# What does this LptE family protein ask of a minibinder?

The target is an LptE family protein from Bacteroidota.

Target sequence: MMTSCQVNYSFTGADTPPDARTVTIDPFENRATLAPPNSAQVFTERLRDLISAQTPLNIAQQDGDLEYAGTITGYDVQPVAIQANETAAMNRLTITVGVVYINNKEPKKNSQFSVSRFADYDSSQDLVSVEDALLQTISDQLAQDIFDRTLGNW

Starting binder, 78 residues: SDEEKFAKIGEKEGFKDFKNYEEFLDYFKELVKKYGDIIYDIFGDDDDDDEDDEERFLKVASKFFKQYWKYLRKLRQQ

Both the structures and the binding outcomes below are computer estimates drawn from predicted interfaces; none has been measured.

## Phe18His

Phe18 sits in a binder loop, where its backbone hydrogen-bonds to the target's Gln112. The first candidate swaps its side chain for histidine. Is Phe18His a neutral change as far as binding goes?

Prediction: No, it's detrimental, and by a large margin. The starting design remains the working design. The model no longer places residue 18 reliably against the target. The old contact runs through the backbone, so it doesn't explain why the side chain matters; losing a greasy ring may be part of it.

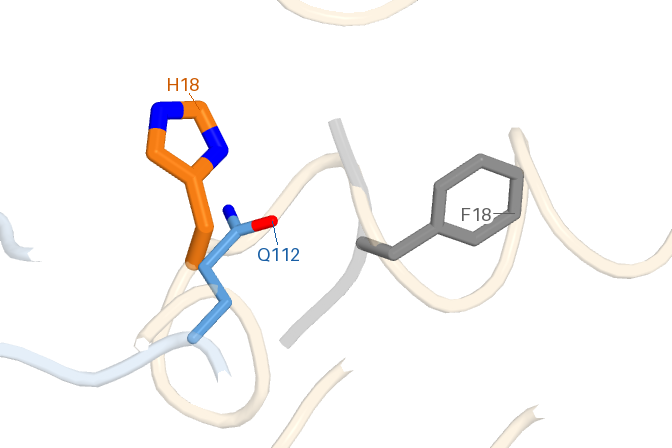
Phe18His with the variant laid onto the earlier design's pose: old side chain gray, new one orange, the target's Gln112 blue. Here and below, any dashes link polar atoms that lie close in one sampled model; the text follows the consensus of the predictions, so the two can differ.

## Phe65Tyr

Phe65, on the binder's third helix, rests against the target's Val100 and Ile102. The edit keeps the ring and adds a hydroxyl. Is Phe65Tyr expected to be affinity-enhancing or affinity-reducing?

Prediction: Expected to be enhancing. Phe65Tyr is carried forward. Tyr65 still covers Val100 and Ile102, and it gains a hydrogen bond to the target's Gln112. Probably the ring serves the greasy patch while the hydroxyl satisfies a polar neighbor.

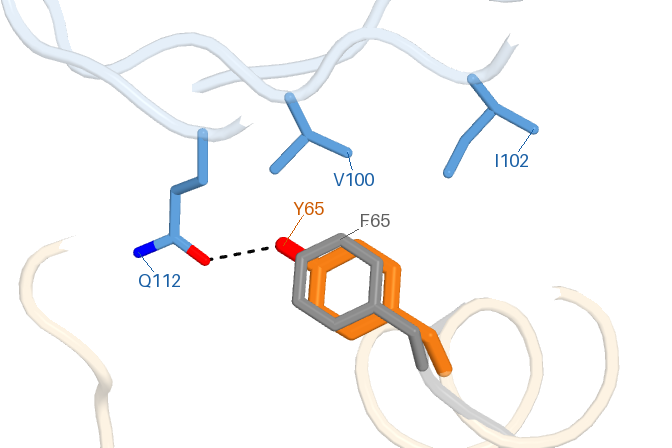
Phe65Tyr near the target's Val100, Ile102 and Gln112.

## Ser62Glu

Ser62, one helical turn before Tyr65, hydrogen-bonds to the target's Asn110. The edit puts a longer, negatively charged side chain there. Does binding rise after Ser62Glu?

Prediction: No, it falls, and heavily. The working design keeps Ser62. No dependable placement emerges for Glu62, so there are no new contacts to read. A likely reason is that a small polar residue suits this spot, while glutamate brings both bulk and charge.

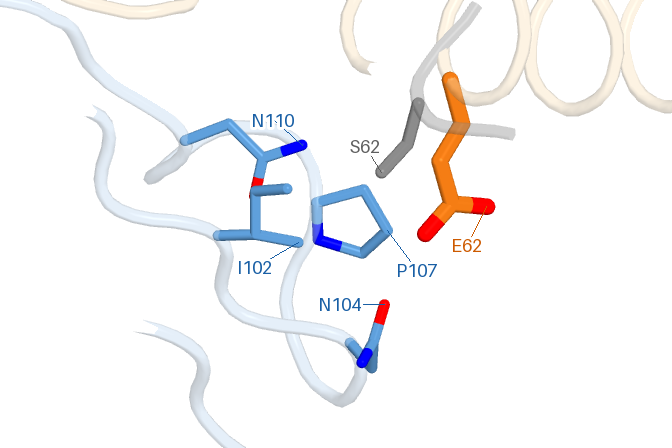
Ser62Glu near the target's Ile102, Asn104, Pro107 and Asn110.

## Phe18Tyr

This candidate returns to loop residue Phe18, whose backbone bonds to the target's Gln112. Tyrosine preserves the aromatic ring and adds only a hydroxyl. Does the Phe18Tyr variant bind the target less or more avidly than the working design?

Prediction: Less avidly, by a wide margin, so Phe18 stays. Again the residue has no trustworthy modelled position. Histidine and tyrosine are both more polar than phenylalanine, which hints that this position wants a purely greasy ring, though the contacts do not show why.

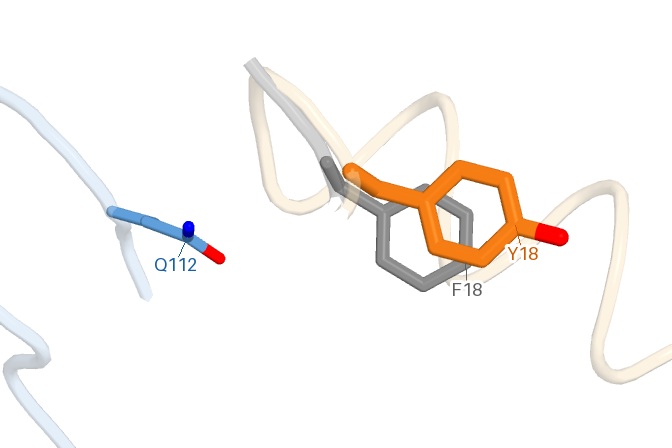
Phe18Tyr near the target's Gln112.

## Asp17Lys

Asp17 lies in the same loop and has no steady contact with the target. The edit reverses its charge from negative to positive. Is Asp17Lys a neutral change as far as binding goes?

Prediction: No, it's strongly detrimental, and Asp17 is kept. Lys17 cannot be placed with confidence. The target's Arg31 is nearby, so repulsion between two positive charges is a plausible cause, but not a demonstrated one.

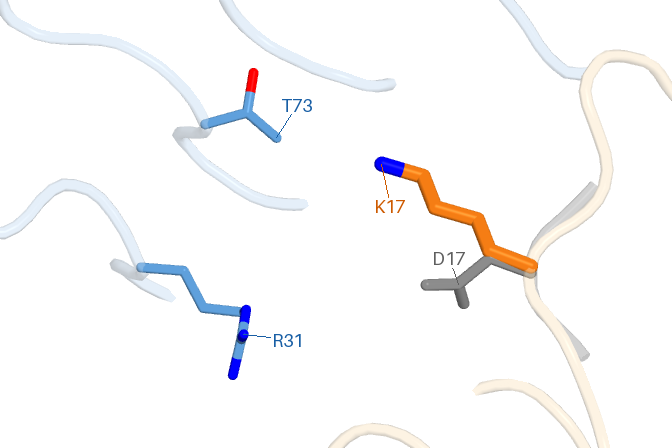
Asp17Lys near the target's Arg31 and Thr73.

## Lys19Tyr

Lys19, another loop residue, makes only marginal contact with the target's Gln112. The edit trades a flexible charged chain for an aromatic ring. Is Lys19Tyr expected to be affinity-enhancing or affinity-reducing?

Prediction: Expected to be reducing, a plain loss rather than a drastic one. Lys19 remains in the working design. Tyr19 grazes Gln112 and Phe113 of the target, so contact is no poorer than before. Nothing in these contacts explains the loss.

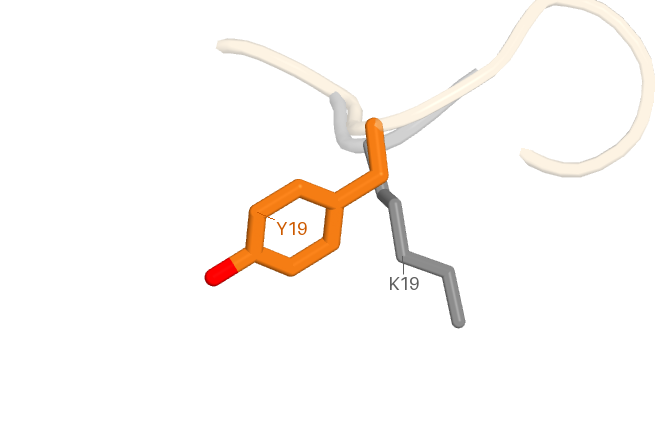
Lys19Tyr, where no target residue is close enough to be drawn.

## Asp17Glu

Asp17 is edited again, this time keeping the negative charge on a slightly longer side chain. The aspartate still has no steady partner on the target. Does binding rise after Asp17Glu?

Prediction: Yes, it rises. Asp17Glu joins Phe65Tyr in the working design. Glu17 forms a salt bridge with the target's Arg31. The extra length probably lets the negative charge reach its positive partner, which also fits the poor showing of lysine here.

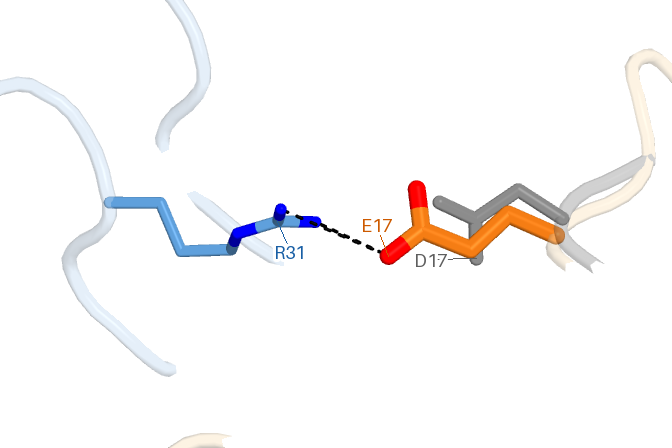
Asp17Glu near the target's Arg31.

## Lys66Arg

Lys66, on the third helix, does several jobs: a salt bridge with the target's Glu67, a hydrogen bond to Asn104, and contact with Ile102. The edit keeps the positive charge but changes the side chain's shape. Does the Lys66Arg variant bind the target less or more avidly than the working design?

Prediction: Less avidly, with a large drop, so Lys66 stays. Arg66 holds on to Glu67 and adds a salt bridge with the target's Asp63, but its contacts with Ile102 and Asn104 are gone. Charge pairing alone apparently does not make up for them.

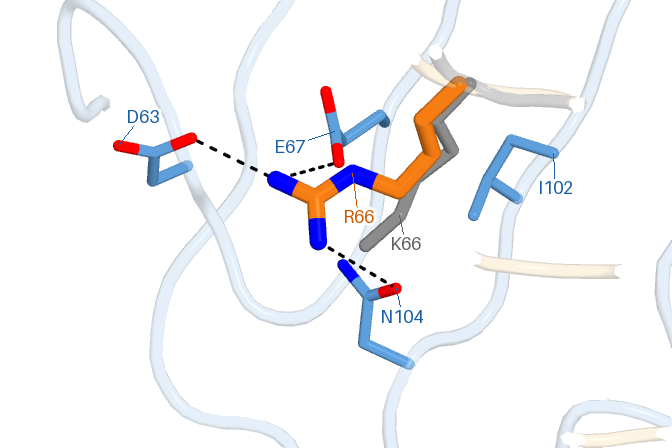
Lys66Arg with the old binder laid onto the new pose, near the target's Asp63, Glu67, Ile102 and Asn104.

## Arg76Asp

Arg76, in the loop after the third helix, forms a salt bridge with the target's Glu29. It also lies along the target's Arg31, despite the matching charges. The edit makes residue 76 short and negative. Is Arg76Asp a neutral change as far as binding goes?

Prediction: No, it's severely detrimental, and Arg76 is retained. Asp76 does form a salt bridge with Arg31, yet the pairing with Glu29 and the broader contact along Arg31 disappear. One new salt bridge seems a poor exchange for a long side chain's coverage.

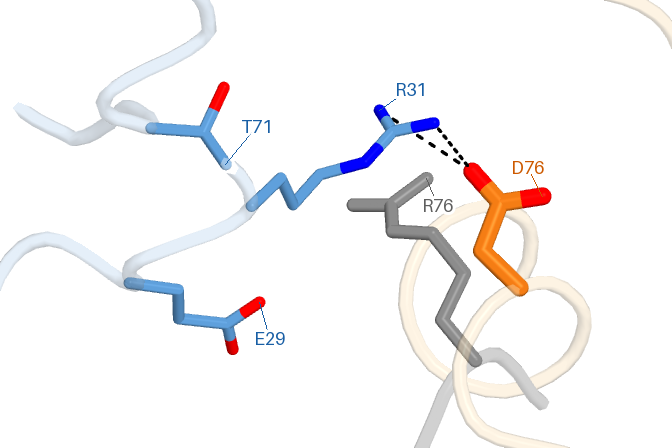
Arg76Asp near the target's Glu29, Arg31 and Thr71.

## Tyr21His

Tyr21, on the second helix, hydrogen-bonds to the target's Asn110 and lies against Asn110 and Ser111. The edit substitutes a smaller, more polar ring. Is Tyr21His expected to be affinity-enhancing or affinity-reducing?

Prediction: Expected to be strongly reducing, so Tyr21 stays. His21 still touches Asn110 and Ser111 but loses the hydrogen bond. That lost bond, along with the smaller ring, is the likeliest reason.

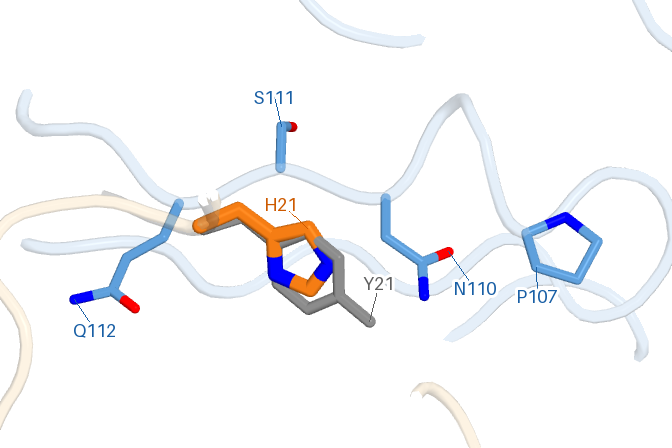
Tyr21His near the target's Pro107, Asn110, Ser111 and Gln112.

## Tyr65Arg

Tyr65, carried forward earlier, covers the target's Val100 and Ile102 and hydrogen-bonds to Gln112. The edit replaces its ring with a long, positively charged chain. Does binding rise after Tyr65Arg?

Prediction: No, it falls sharply, and Tyr65 is kept. Arg65 has no reliable modelled placement. A charged side chain is probably a poor match for the greasy surface of Val100 and Ile102.

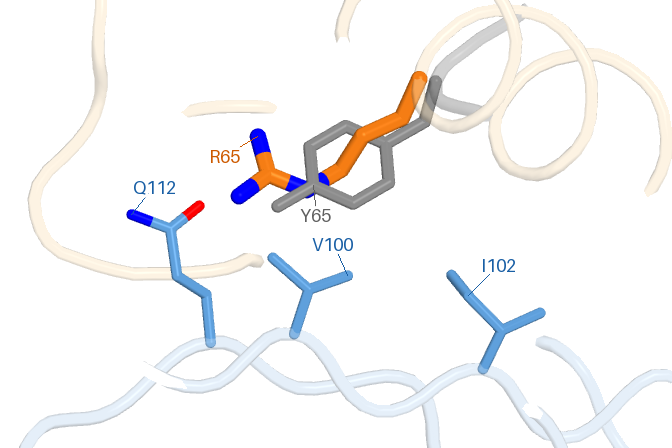
Tyr65Arg with the variant laid onto the earlier design's pose, near the target's Val100, Ile102 and Gln112.

## Arg73Leu

Arg73, near the end of the third helix, hydrogen-bonds to the backbone of the target's Pro27 and rests on Glu29. The edit replaces it with a greasy, uncharged, branched side chain. Does the Arg73Leu variant bind the target less or more avidly than the working design?

Prediction: Less avidly, by a large margin. Arg73 stays. Leu73 touches Glu29 and Thr71, and binder residue Gln77 gains a hydrogen bond to Glu29. Meanwhile Lys66 loses its bond to Asn104 and Arg76 its salt bridge with Glu29. Those losses elsewhere may account for much of the drop.

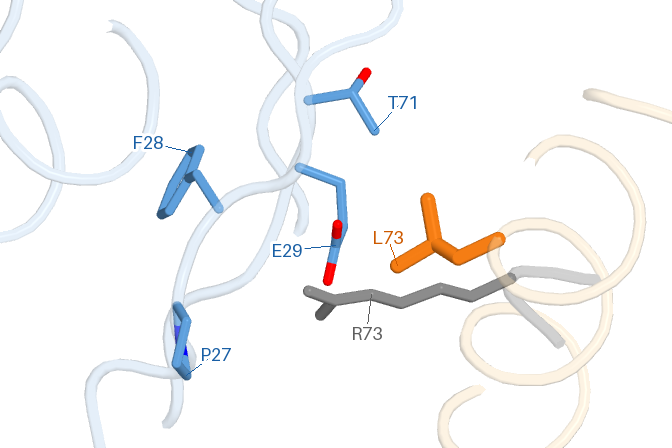
Arg73Leu near the target's Pro27, Phe28, Glu29 and Thr71.

## Arg76Lys

Arg76 still pairs with the target's Glu29 and lies along Arg31. The edit keeps the positive charge on a slimmer side chain. Is Arg76Lys a neutral change as far as binding goes?

Prediction: No, it's highly detrimental, so Arg76 remains. Lys76 loses both the salt bridge and the contact along Arg31, keeping only an unfavorable closeness of like charges. Binder residue Trp69 also loses touch with the target's Ala69. Positive charge by itself seems not to be enough.

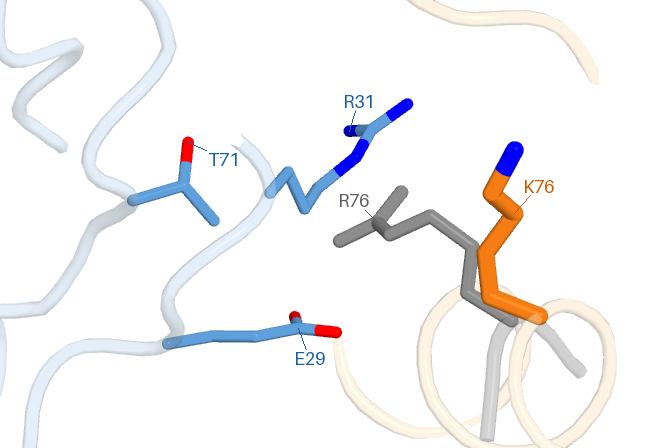
Arg76Lys near the target's Glu29, Arg31 and Thr71.

## Tyr65Gln

Tyr65 again starts from its contacts with the target's Val100, Ile102 and Gln112. The edit offers a polar but uncharged chain without a ring. Is Tyr65Gln expected to be affinity-enhancing or affinity-reducing?

Prediction: Expected to be strongly reducing, and Tyr65 is kept. Gln65 cannot be placed confidently. Since neutral glutamine does as badly as charged arginine, the missing aromatic ring is a likelier common cause than charge.

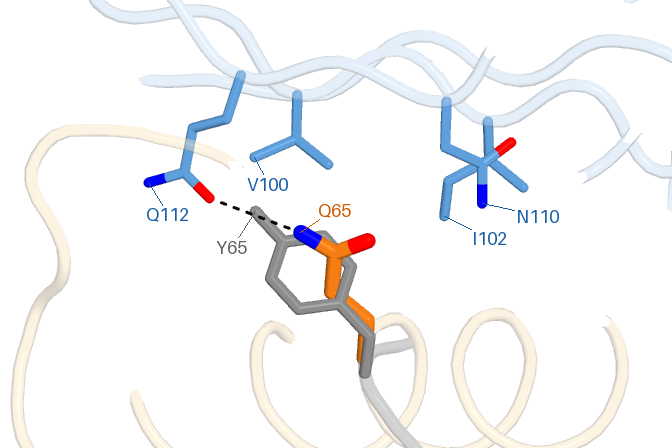
Tyr65Gln near the target's Val100, Ile102, Asn110 and Gln112.

## Arg76Tyr

Arg76 is edited once more, from the same contacts with the target's Glu29 and Arg31. This time a large aromatic side chain replaces the charge. Does binding rise after Arg76Tyr?

Prediction: No, it stays flat. With no gain, the working design keeps Arg76. Tyr76 lies against Arg31 and Thr71, Trp69 also reaches Thr71, and Gln77 takes up contact with Glu29. Broad contact with Arg31, which aspartate and lysine both lack, may be what arginine and tyrosine share.

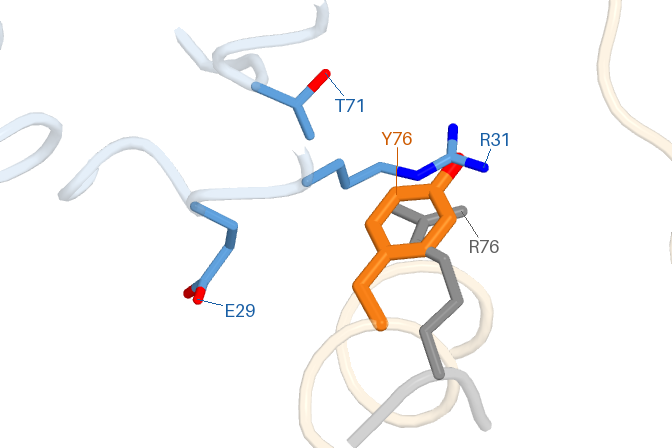
Arg76Tyr near the target's Glu29, Arg31 and Thr71.

## Arg73Phe

Arg73 still bonds to the backbone of the target's Pro27 and rests on Glu29. The edit brings in a flat aromatic ring. Does the Arg73Phe variant bind the target less or more avidly than the working design?

Prediction: More avidly, and Arg73Phe is carried forward. The binder shifts its pose, and Phe73 settles on the target's Gly70, Gly98 and Val99. Tyr21 reaches Pro107, while Tyr65 gains Asn110 and Ser111. The shift costs Glu17's salt bridge, Phe18's backbone bond and Tyr21's contact with Ser111. The wider greasy contact probably outweighs these losses.

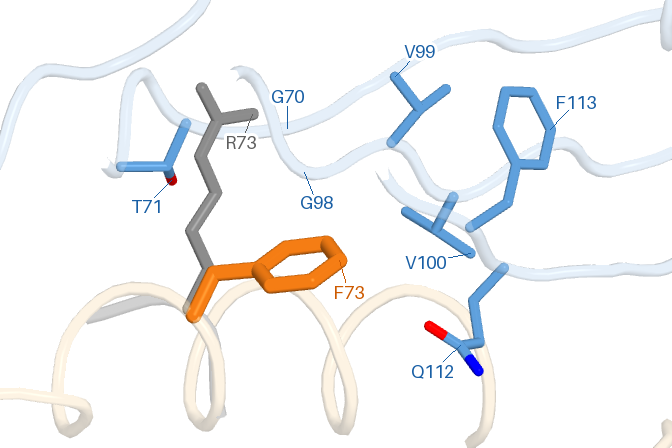
Arg73Phe with the old binder laid onto the new pose, near the target's Gly70, Thr71, Gly98, Val99, Val100, Gln112 and Phe113.

## Which design comes out best, and what does this target want?

The best design carries Phe65Tyr, Asp17Glu and Arg73Phe, and is predicted to bind far better than the starting design.

Final binder: SDEEKFAKIGEKEGFKEFKNYEEFLDYFKELVKKYGDIIYDIFGDDDDDDEDDEERFLKVASKFYKQYWKYLFKLRQQ

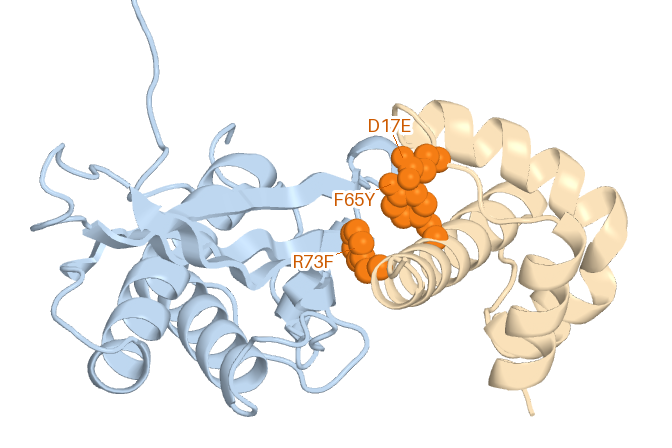
The whole final complex, target pale blue and binder pale orange, with the side chains that differ from the start as orange spheres.

The predictions favor a third helix that lays aromatic rings on the target's strands and places polar groups at their edges. Position 65 wants tyrosine: its ring covers Val100 and Ile102, and it hydrogen-bonds to Gln112. Phenylalanine is weaker there, and the ringless arginine and glutamine are far worse. Position 73 favors phenylalanine over arginine, against Gly70, Gly98 and Val99; leucine fails, so greasiness alone is not the rule.

Around Asn110, the predictions favor keeping tyrosine at 21 and small, polar serine at 62. Lysine at 66 pairs with Asp26 and Glu67 in the final model, and arginine is no substitute.

The loops call for more caution. Position 17 favors glutamate and disfavors lysine, but glutamate's salt bridge with Arg31 vanishes in the final pose, so its value there is uncertain. Position 18 favors phenylalanine for reasons the contacts leave open. Position 76 tolerates arginine or tyrosine but not aspartate or lysine, all judged before the pose shifted.

What should a designer avoid, then? Chiefly, charge on the greasy strand surface, bulk beside Asn110, and the assumption that matching charge is enough to make two side chains interchangeable.